Engineer: The target is a cupin domain-containing protein from Labedella, annotated as an (S)-ureidoglycine aminohydrolase: MPDLVPAPNSVLHLADVALDPLDAGDGAPPTRWTELGPVVDGGGDVVSMGVWEMEPGVAFDTEADEVFVVLSGDGSIDFLDTGEGVVIGAGDLVRLAAGSRTRWTVTRTIRKLYLAP

The starting design is a 94-residue minibinder: QLARVSREDAEEWAAFQMRKYMSYRRRLEASGGDPEAFPNLKRVRAQLERDRRYVRAQIERFRSSGEEDRELVRALEELLALIEEILAYLARFQ

Folding the sequences together gives this model.
């Protein structure tokens, strides 16, 4: 069985997690990430936990099913299929539906904790 | 009411994905076609498959509607071809 993250009866200081560069294509804002590992035991579907950062700029994506908490930074997400948008910042909990086409506009580096299947 | 993606948004989205997947192809070429050039291959494959489905649907929509947006359709067709090329590379090692 995989080791769950964080380890039982421990603390992980998310601001201190080291991240690696993520290839997001030419002209994309610098993006970094790390997958920390599974957050639930092996009794059901595995949910992976990770940390992700994007520096100021604009990026487009097609999202997977994901829930995330903004740890720091400021920006907005436009949902291109509906024309709706949200402003996000530290403390916000966000759900992204799989298949959503998005435009992210980051004004101060966003660091987020994500949970994804 | 629910609206479909505007032409401008579709064009910008497609251009961004094109640049991303051109970078993926360069990475595969540099690695000799090794799928482990991507740290999370499952996520990469899923991303490509989602985009392929979307792009196919959009091309069909524009062709069946008779609209005159040949440049957008061509951009989507180029993106689709690149997605399929990368997926074909990845499938050879399953």
């Amino acid at each position: 069985m995989p080791d769950l993250v964080p380890a039982p009866n421990s603390v992980l200081h998310l601001a201190d997690v080291a991240l690696d560069p993520l290839d997001a294509g030419d002209g994309a804002p610098p993006t970094r990430w790390t997958e920390l590992g599974p957050v639930v035991d092996g009794g059901g579907d595995v949910v992976s936990m990770g940390v992700w950062e994007m520096e100021p700029g604009v990026a487009f994506d097609t999202e997977a099913d994901e829930v995330f908490v903004v740890l720091s930074g400021d920006g907005s997400i436009d949902f291109l299929d509906t024309g709706e948008g949200v402003v996000i910042g530290a403390g916000d909990l966000v759900r992204l539906a799989a298949g959503s086409r998005t435009r992210w506009t980051v004004t101060r580096t966003i660091r987020k904790l994500y949970l994804a299947p | 009411q629910l609206a479909r993606v505007s032409r401008e948004d579709a064009e910008e989205w497609a251009a961004f994905q094109m640049r991303k997947y051109m970078s993926y192809r360069r990475r595969l070429e540099a690695s000799g076609g090794d799928p482990e050039a991507f740290p999370n291959l499952k996520r990469v494959r899923a991303q490509l498959e989602r985009d392929r489905r979307y792009v196919r649907a959009q091309i069909e929509r524009f062709r069946s509607s008779g609209e005159e947006d040949r440049e957008l359709v061509r951009a989507l067709e180029e993106l689709l071809a690149l997605i399929e090329e990368i997926l074909a590379y990845l499938a050879r090692f399953q």

Where does it sit?

Analyst: Mainly its first two helices lie against the target's strand around F60, D61 and T62, with L80, R101 and R103 nearby, and against an acidic loop spanning D23 to D26. All structures and binding effects here are predictions from modelled interfaces, not measurements. Each mutant is built on the best design so far, the incumbent, and compared with it.

Engineer: True or false: L to N at binder position 2 weakens predicted binding.

Analyst: False; it is roughly equal. Neither side chain makes lasting contact with the target from this terminal loop. The incumbent stays.

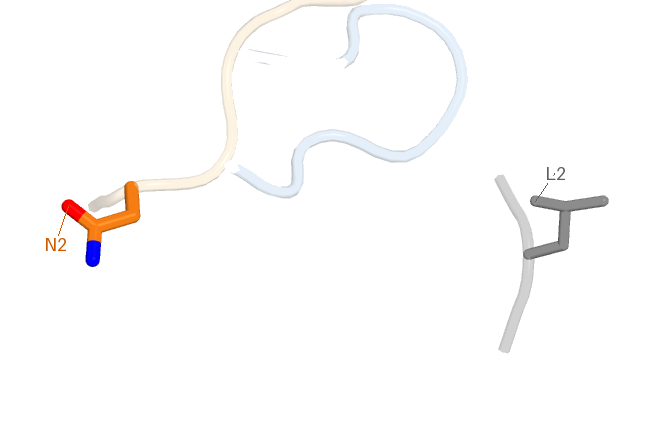
L to N at position 2, with the old binder overlaid on the new pose, old side chain gray and new orange; target residues, blue in close-ups, are too distant to appear. Here and below, any dashes link polar atoms that lie close in one sampled model; a bond that most other predictions lack is treated as absent in the text.

Engineer: Is R to H at position 19 worth synthesizing for tighter binding?

Analyst: No, it is predicted to bind worse. In helix 1, R19 hydrogen-bonds to the backbone of target D26, which histidine only grazes, probably being too short. Binder S23 also loses its hydrogen bond to target D23.

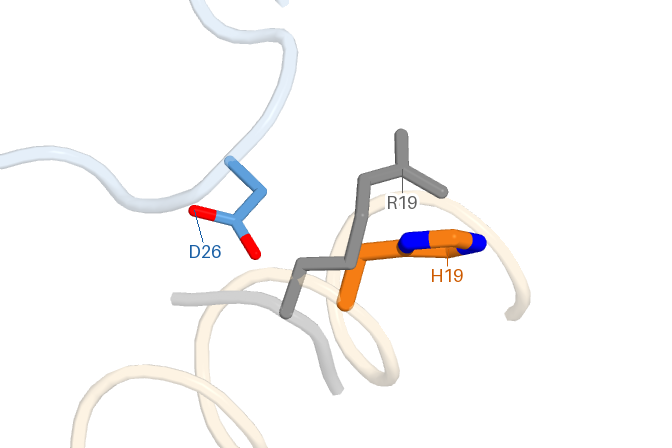
R to H at position 19, beside target D26.

Engineer: Evaluate W to E at position 13 together with R to A at 19.

Analyst: A far worse binder, by prediction, with no reliable pose. W13, in helix 1, rests against target F60, L80 and R101 and hydrogen-bonds to T62 and the D61 backbone. Glutamate plausibly suits that partly greasy patch badly, and alanine cannot replace R19's hydrogen bond, but their shares of the damage are unknown.

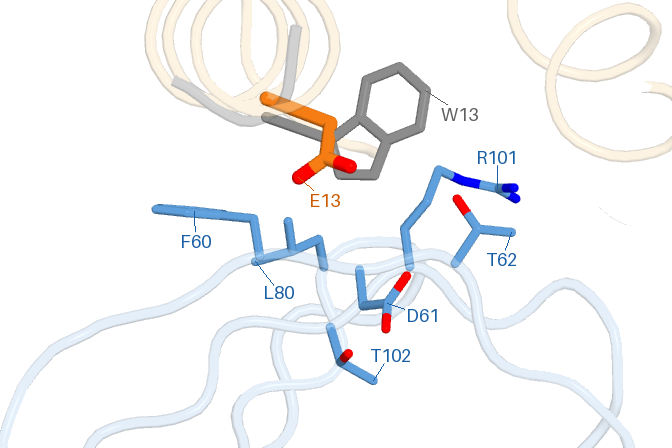
W to E at position 13, overlaid on the earlier pose, near target F60, D61, T62, L80 and R101.

Engineer: True or false: R to K at position 27 loosens the modelled binding.

Analyst: False; it is about level. Lysine gives up arginine's packing against target D23 but keeps the salt bridge, so either positive charge seems to serve on this stretch of helix 1. Binder R43 gains a hydrogen bond to target Y114. R27 stays.

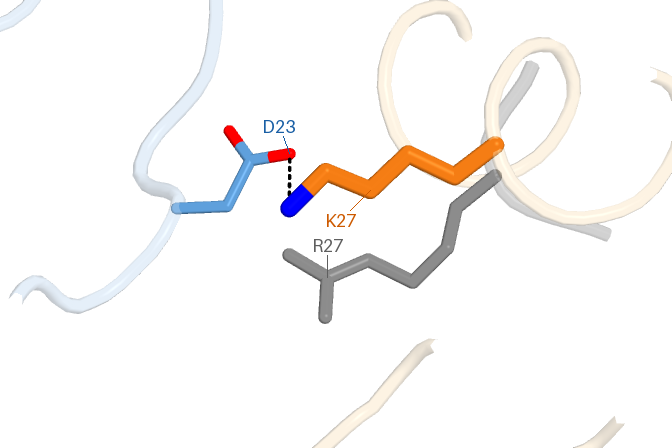
R to K at position 27, beside target D23.

Engineer: Would S to D at position 23 be worth making?

Analyst: No, predicted binding is far worse. The helix 1 serine hydrogen-bonds to target D23. Aspartate instead lies against G25, close to the like charge of D26, and binder R26 loses its salt bridge to D26. Repulsion from the acidic loop is a likely cause.

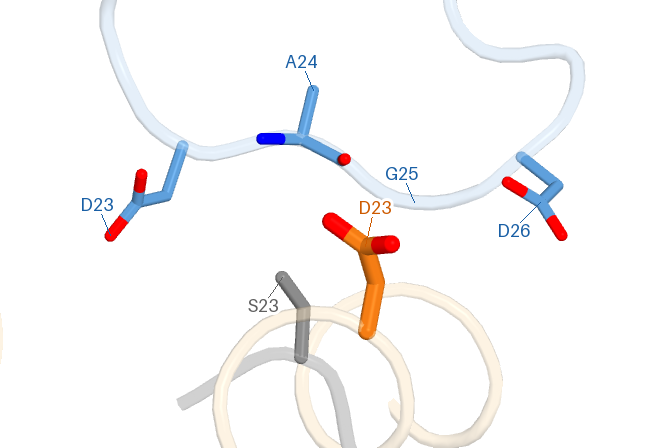
S to D at position 23, beside the target loop from D23 to D26.

Engineer: And S to K there: better, worse or equivalent?

Analyst: Worse, in the prediction. Lysine contacts target G25 and hydrogen-bonds to the A24 backbone, and binder Y54 gains contact with T62. But binder K20 loses its salt bridge to D61, and R27 its packing on target D23. Since both charges fail, this spot may prefer something small and neutral.

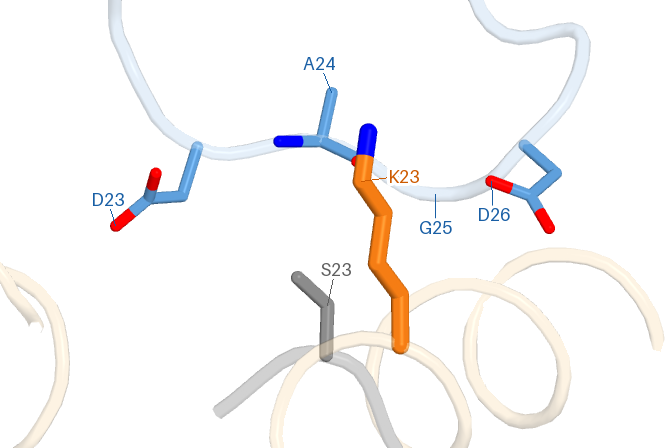
S to K at position 23, beside the target loop from D23 to D26.

Engineer: True or false: K to I at position 20 lowers predicted affinity.

Analyst: True, by a large margin, and the mutant finds no dependable pose. From helix 1, K20 lies along target A24 and forms a salt bridge with D61. Short, branched isoleucine offers neither that reach nor that charge.

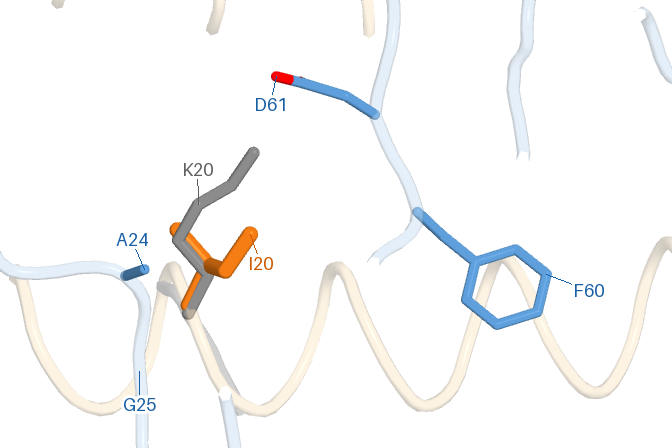
K to I at position 20, overlaid on the earlier pose, near target A24, G25, F60 and D61.

Engineer: Does F to I at position 16 merit synthesis?

Analyst: No, it is expected to bind far worse, and its placement is uncertain. F16, in helix 1, nestles against target A28, A59 and F60. Isoleucine is also hydrophobic, so the ring's size and flat shape probably matter.

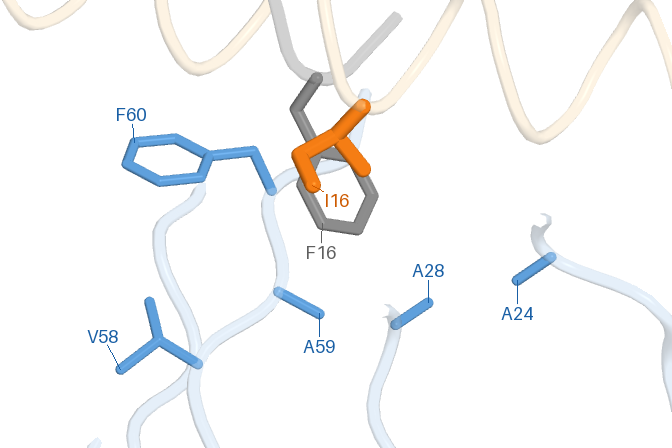
F to I at position 16, near target A28, A59 and F60.

Engineer: How does Q to R at position 47 rate?

Analyst: Equivalent, as modelled. The helix 2 glutamine merely brushes target D61, whereas arginine forms a salt bridge with it. Binder R43 also gains contact with Y114, while W13 loses L80. The new ion pair brings no evident net benefit, so Q47 stays.

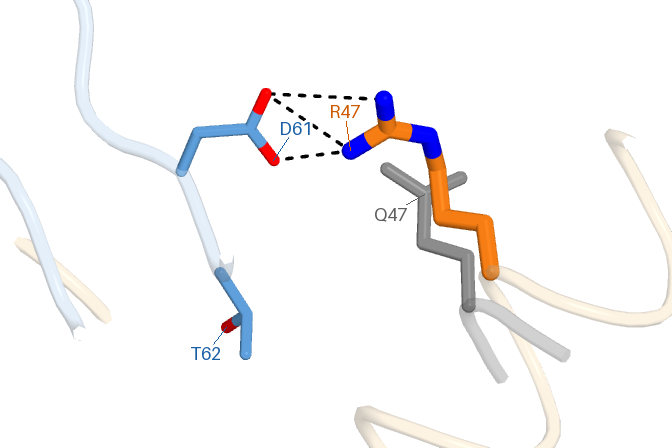
Q to R at position 47, near target D61 and T62.

Engineer: True or false: R to Y at position 50 with D to H at 51 weakens predicted binding.

Analyst: True, greatly, leaving no trustworthy pose. In helix 2, R50 leans on target A64 and D51 hydrogen-bonds to T62. Rings may fit poorly there, but either change could be responsible.

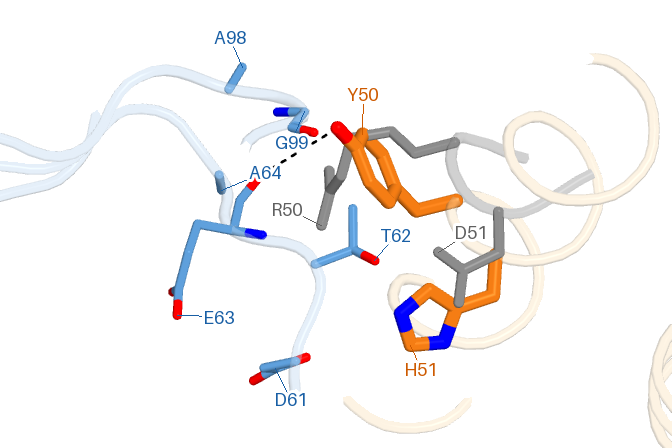
R to Y at position 50 and D to H at 51, near target D61 through A64.

Engineer: Is R to Y at position 4 worth ordering?

Analyst: Probably not; predicted binding looks unchanged. In the terminal loop, arginine only skims target D81, and tyrosine only skims L80 and D81. R4 stays.

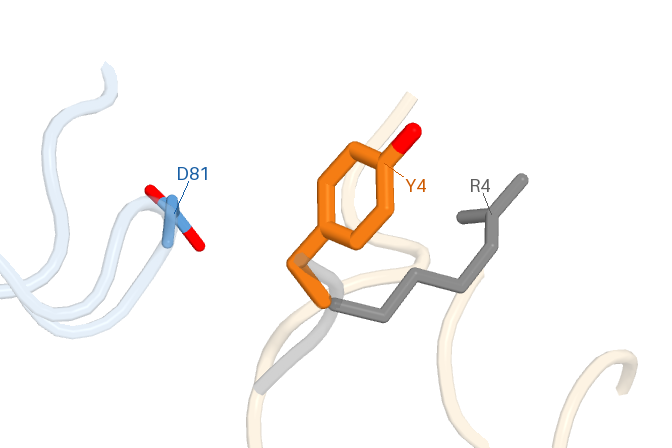
R to Y at position 4, beside target D81.

Engineer: Evaluate K to H at position 20.

Analyst: A far worse binder, computationally, without a settled pose. Like isoleucine, histidine is shorter than lysine and largely uncharged, which suggests that the space between target A24 and D61 wants a long, flexible, positive side chain.

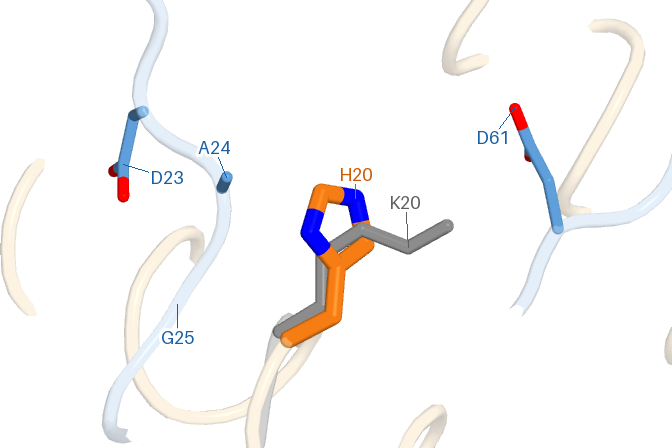
K to H at position 20, near target D23, A24, G25 and D61.

Engineer: True or false: Y to E at position 24 reduces modelled affinity.

Analyst: True, sharply. Both side chains make only glancing contact with target D23 from helix 1, yet the binder shifts, losing W13's hydrogen bond and K20's salt bridge to D61. The direct contacts explain little; added negative charge near the acidic loop may be responsible.

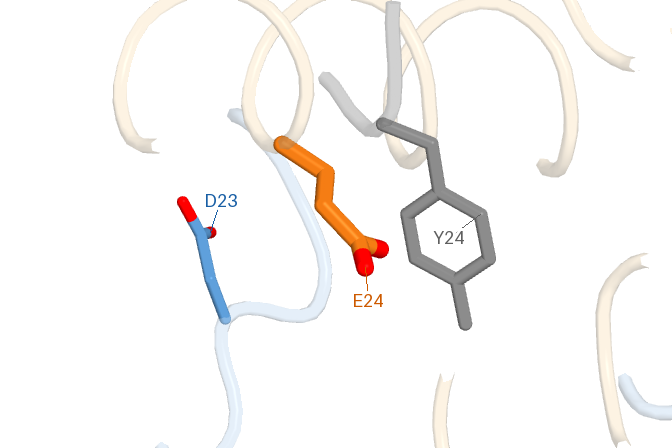
Y to E at position 24, beside target D23.

Engineer: Should I synthesize A to E at position 3?

Analyst: Probably not; expected binding is about the same. The loop alanine hardly reaches target D81 and T82, and glutamate has no stable partner. Binder P39 gains contact with W33 and R50 a hydrogen bond to the E63 backbone, while R27 loses packing on target D23. The starting design remains the incumbent.

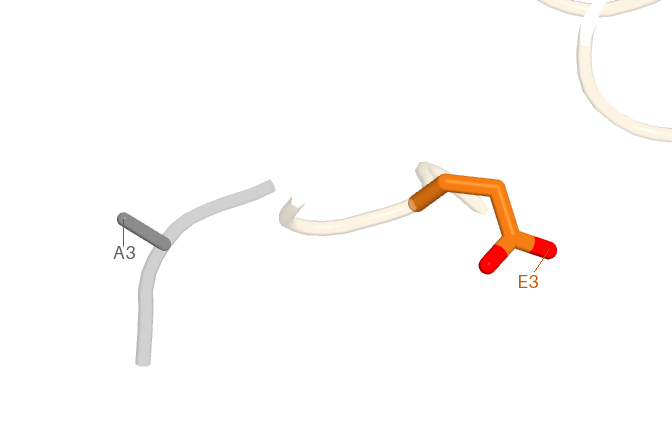
A to E at position 3, with the old binder overlaid on the new pose and no target residue near enough to draw.

Engineer: W to M at position 13: better, worse or equivalent?

Analyst: Better, by prediction, and it becomes the incumbent. Methionine gives up tryptophan's hydrogen bonds and its contact with target L80, but fits against F60, D61, T62 and R101, and binder V5 now reaches R101. A flexible nonpolar chain may settle more easily here. Binder Q17's hydrogen bond to the F60 backbone and K20's salt bridge both disappear, so that bridge alone is unlikely to explain the losses at position 20.

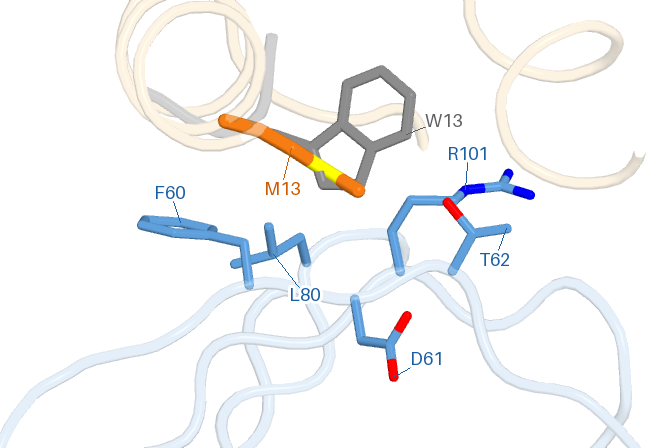
W to M at position 13, among target F60, D61, T62, L80 and R101.

Engineer: True or false: adding R to G at position 4 and Y to S at 54 weakens predicted binding.

Analyst: False; it tightens, and both changes are kept. Position 4 now shares a backbone-to-backbone hydrogen bond with target D81, with arginine or glycine alike. In helix 2, Y54 rests on target R101, whereas serine touches T62 and hydrogen-bonds to R101 through both backbone and side chain. Binder Q58 also comes to lie against R101. The smaller residue may let the helix approach more closely, but neither change is tested alone.

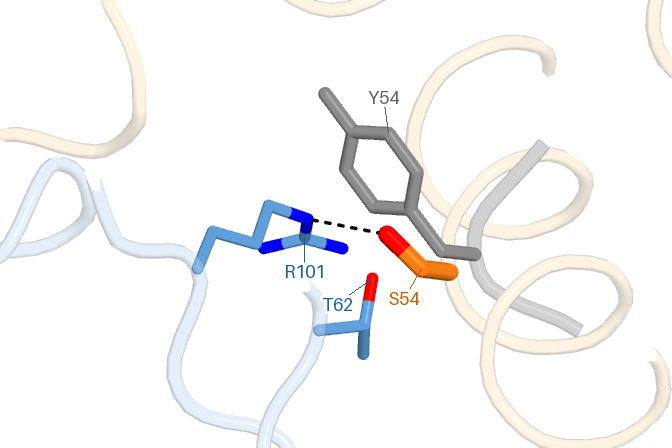
Y to S at position 54, beside target T62 and R101.

Engineer: Which design is best overall?

Analyst: That mutant, with G4, M13 and S54. It is predicted to bind far better than the start, and its interface is modelled with confidence: QLAGVSREDAEEMAAFQMRKYMSYRRRLEASGGDPEAFPNLKRVRAQLERDRRSVRAQIERFRSSGEEDRELVRALEELLALIEEILAYLARFQ

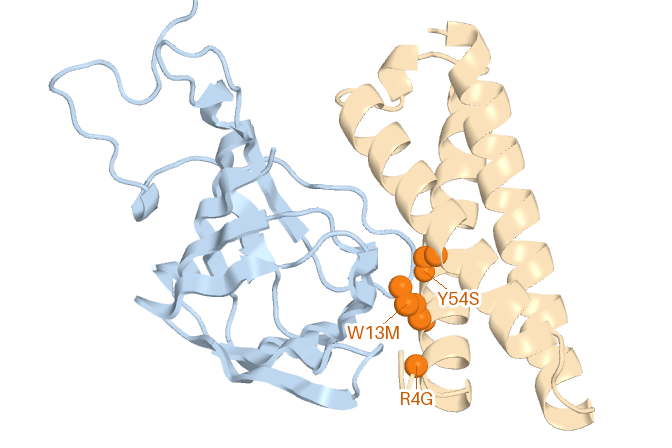
The whole final complex, target pale blue and binder pale orange, with side chains that differ from the start as orange spheres.

Engineer: So what does this target want from a binder?

Analyst: The predictions favor a nonpolar center over target F60, with an aromatic ring at binder position 16 and flexible methionine at 13. Beside it, V5 covers target L80, and D9 and E12 pair with R103, though those are untested.

Facing the acidic loop, they favor positive charges at 26 and 27, small neutral serine at 23, and tyrosine at 24, which finally hydrogen-bonds to the target's D23 backbone. R19 and K20 are worth retaining, although neither holds a steady contact in the final model. Along target T62 and R101, they favor keeping R50 and D51 and, at least alongside G4, a small polar residue at 54.

They disfavor acids at 23 and 24, lysine at 23, shorter replacements at 19 and 20, isoleucine at 16, and rings at both 50 and 51. Single changes at positions 2 to 4, or an extra salt bridge from 47, make little predicted difference.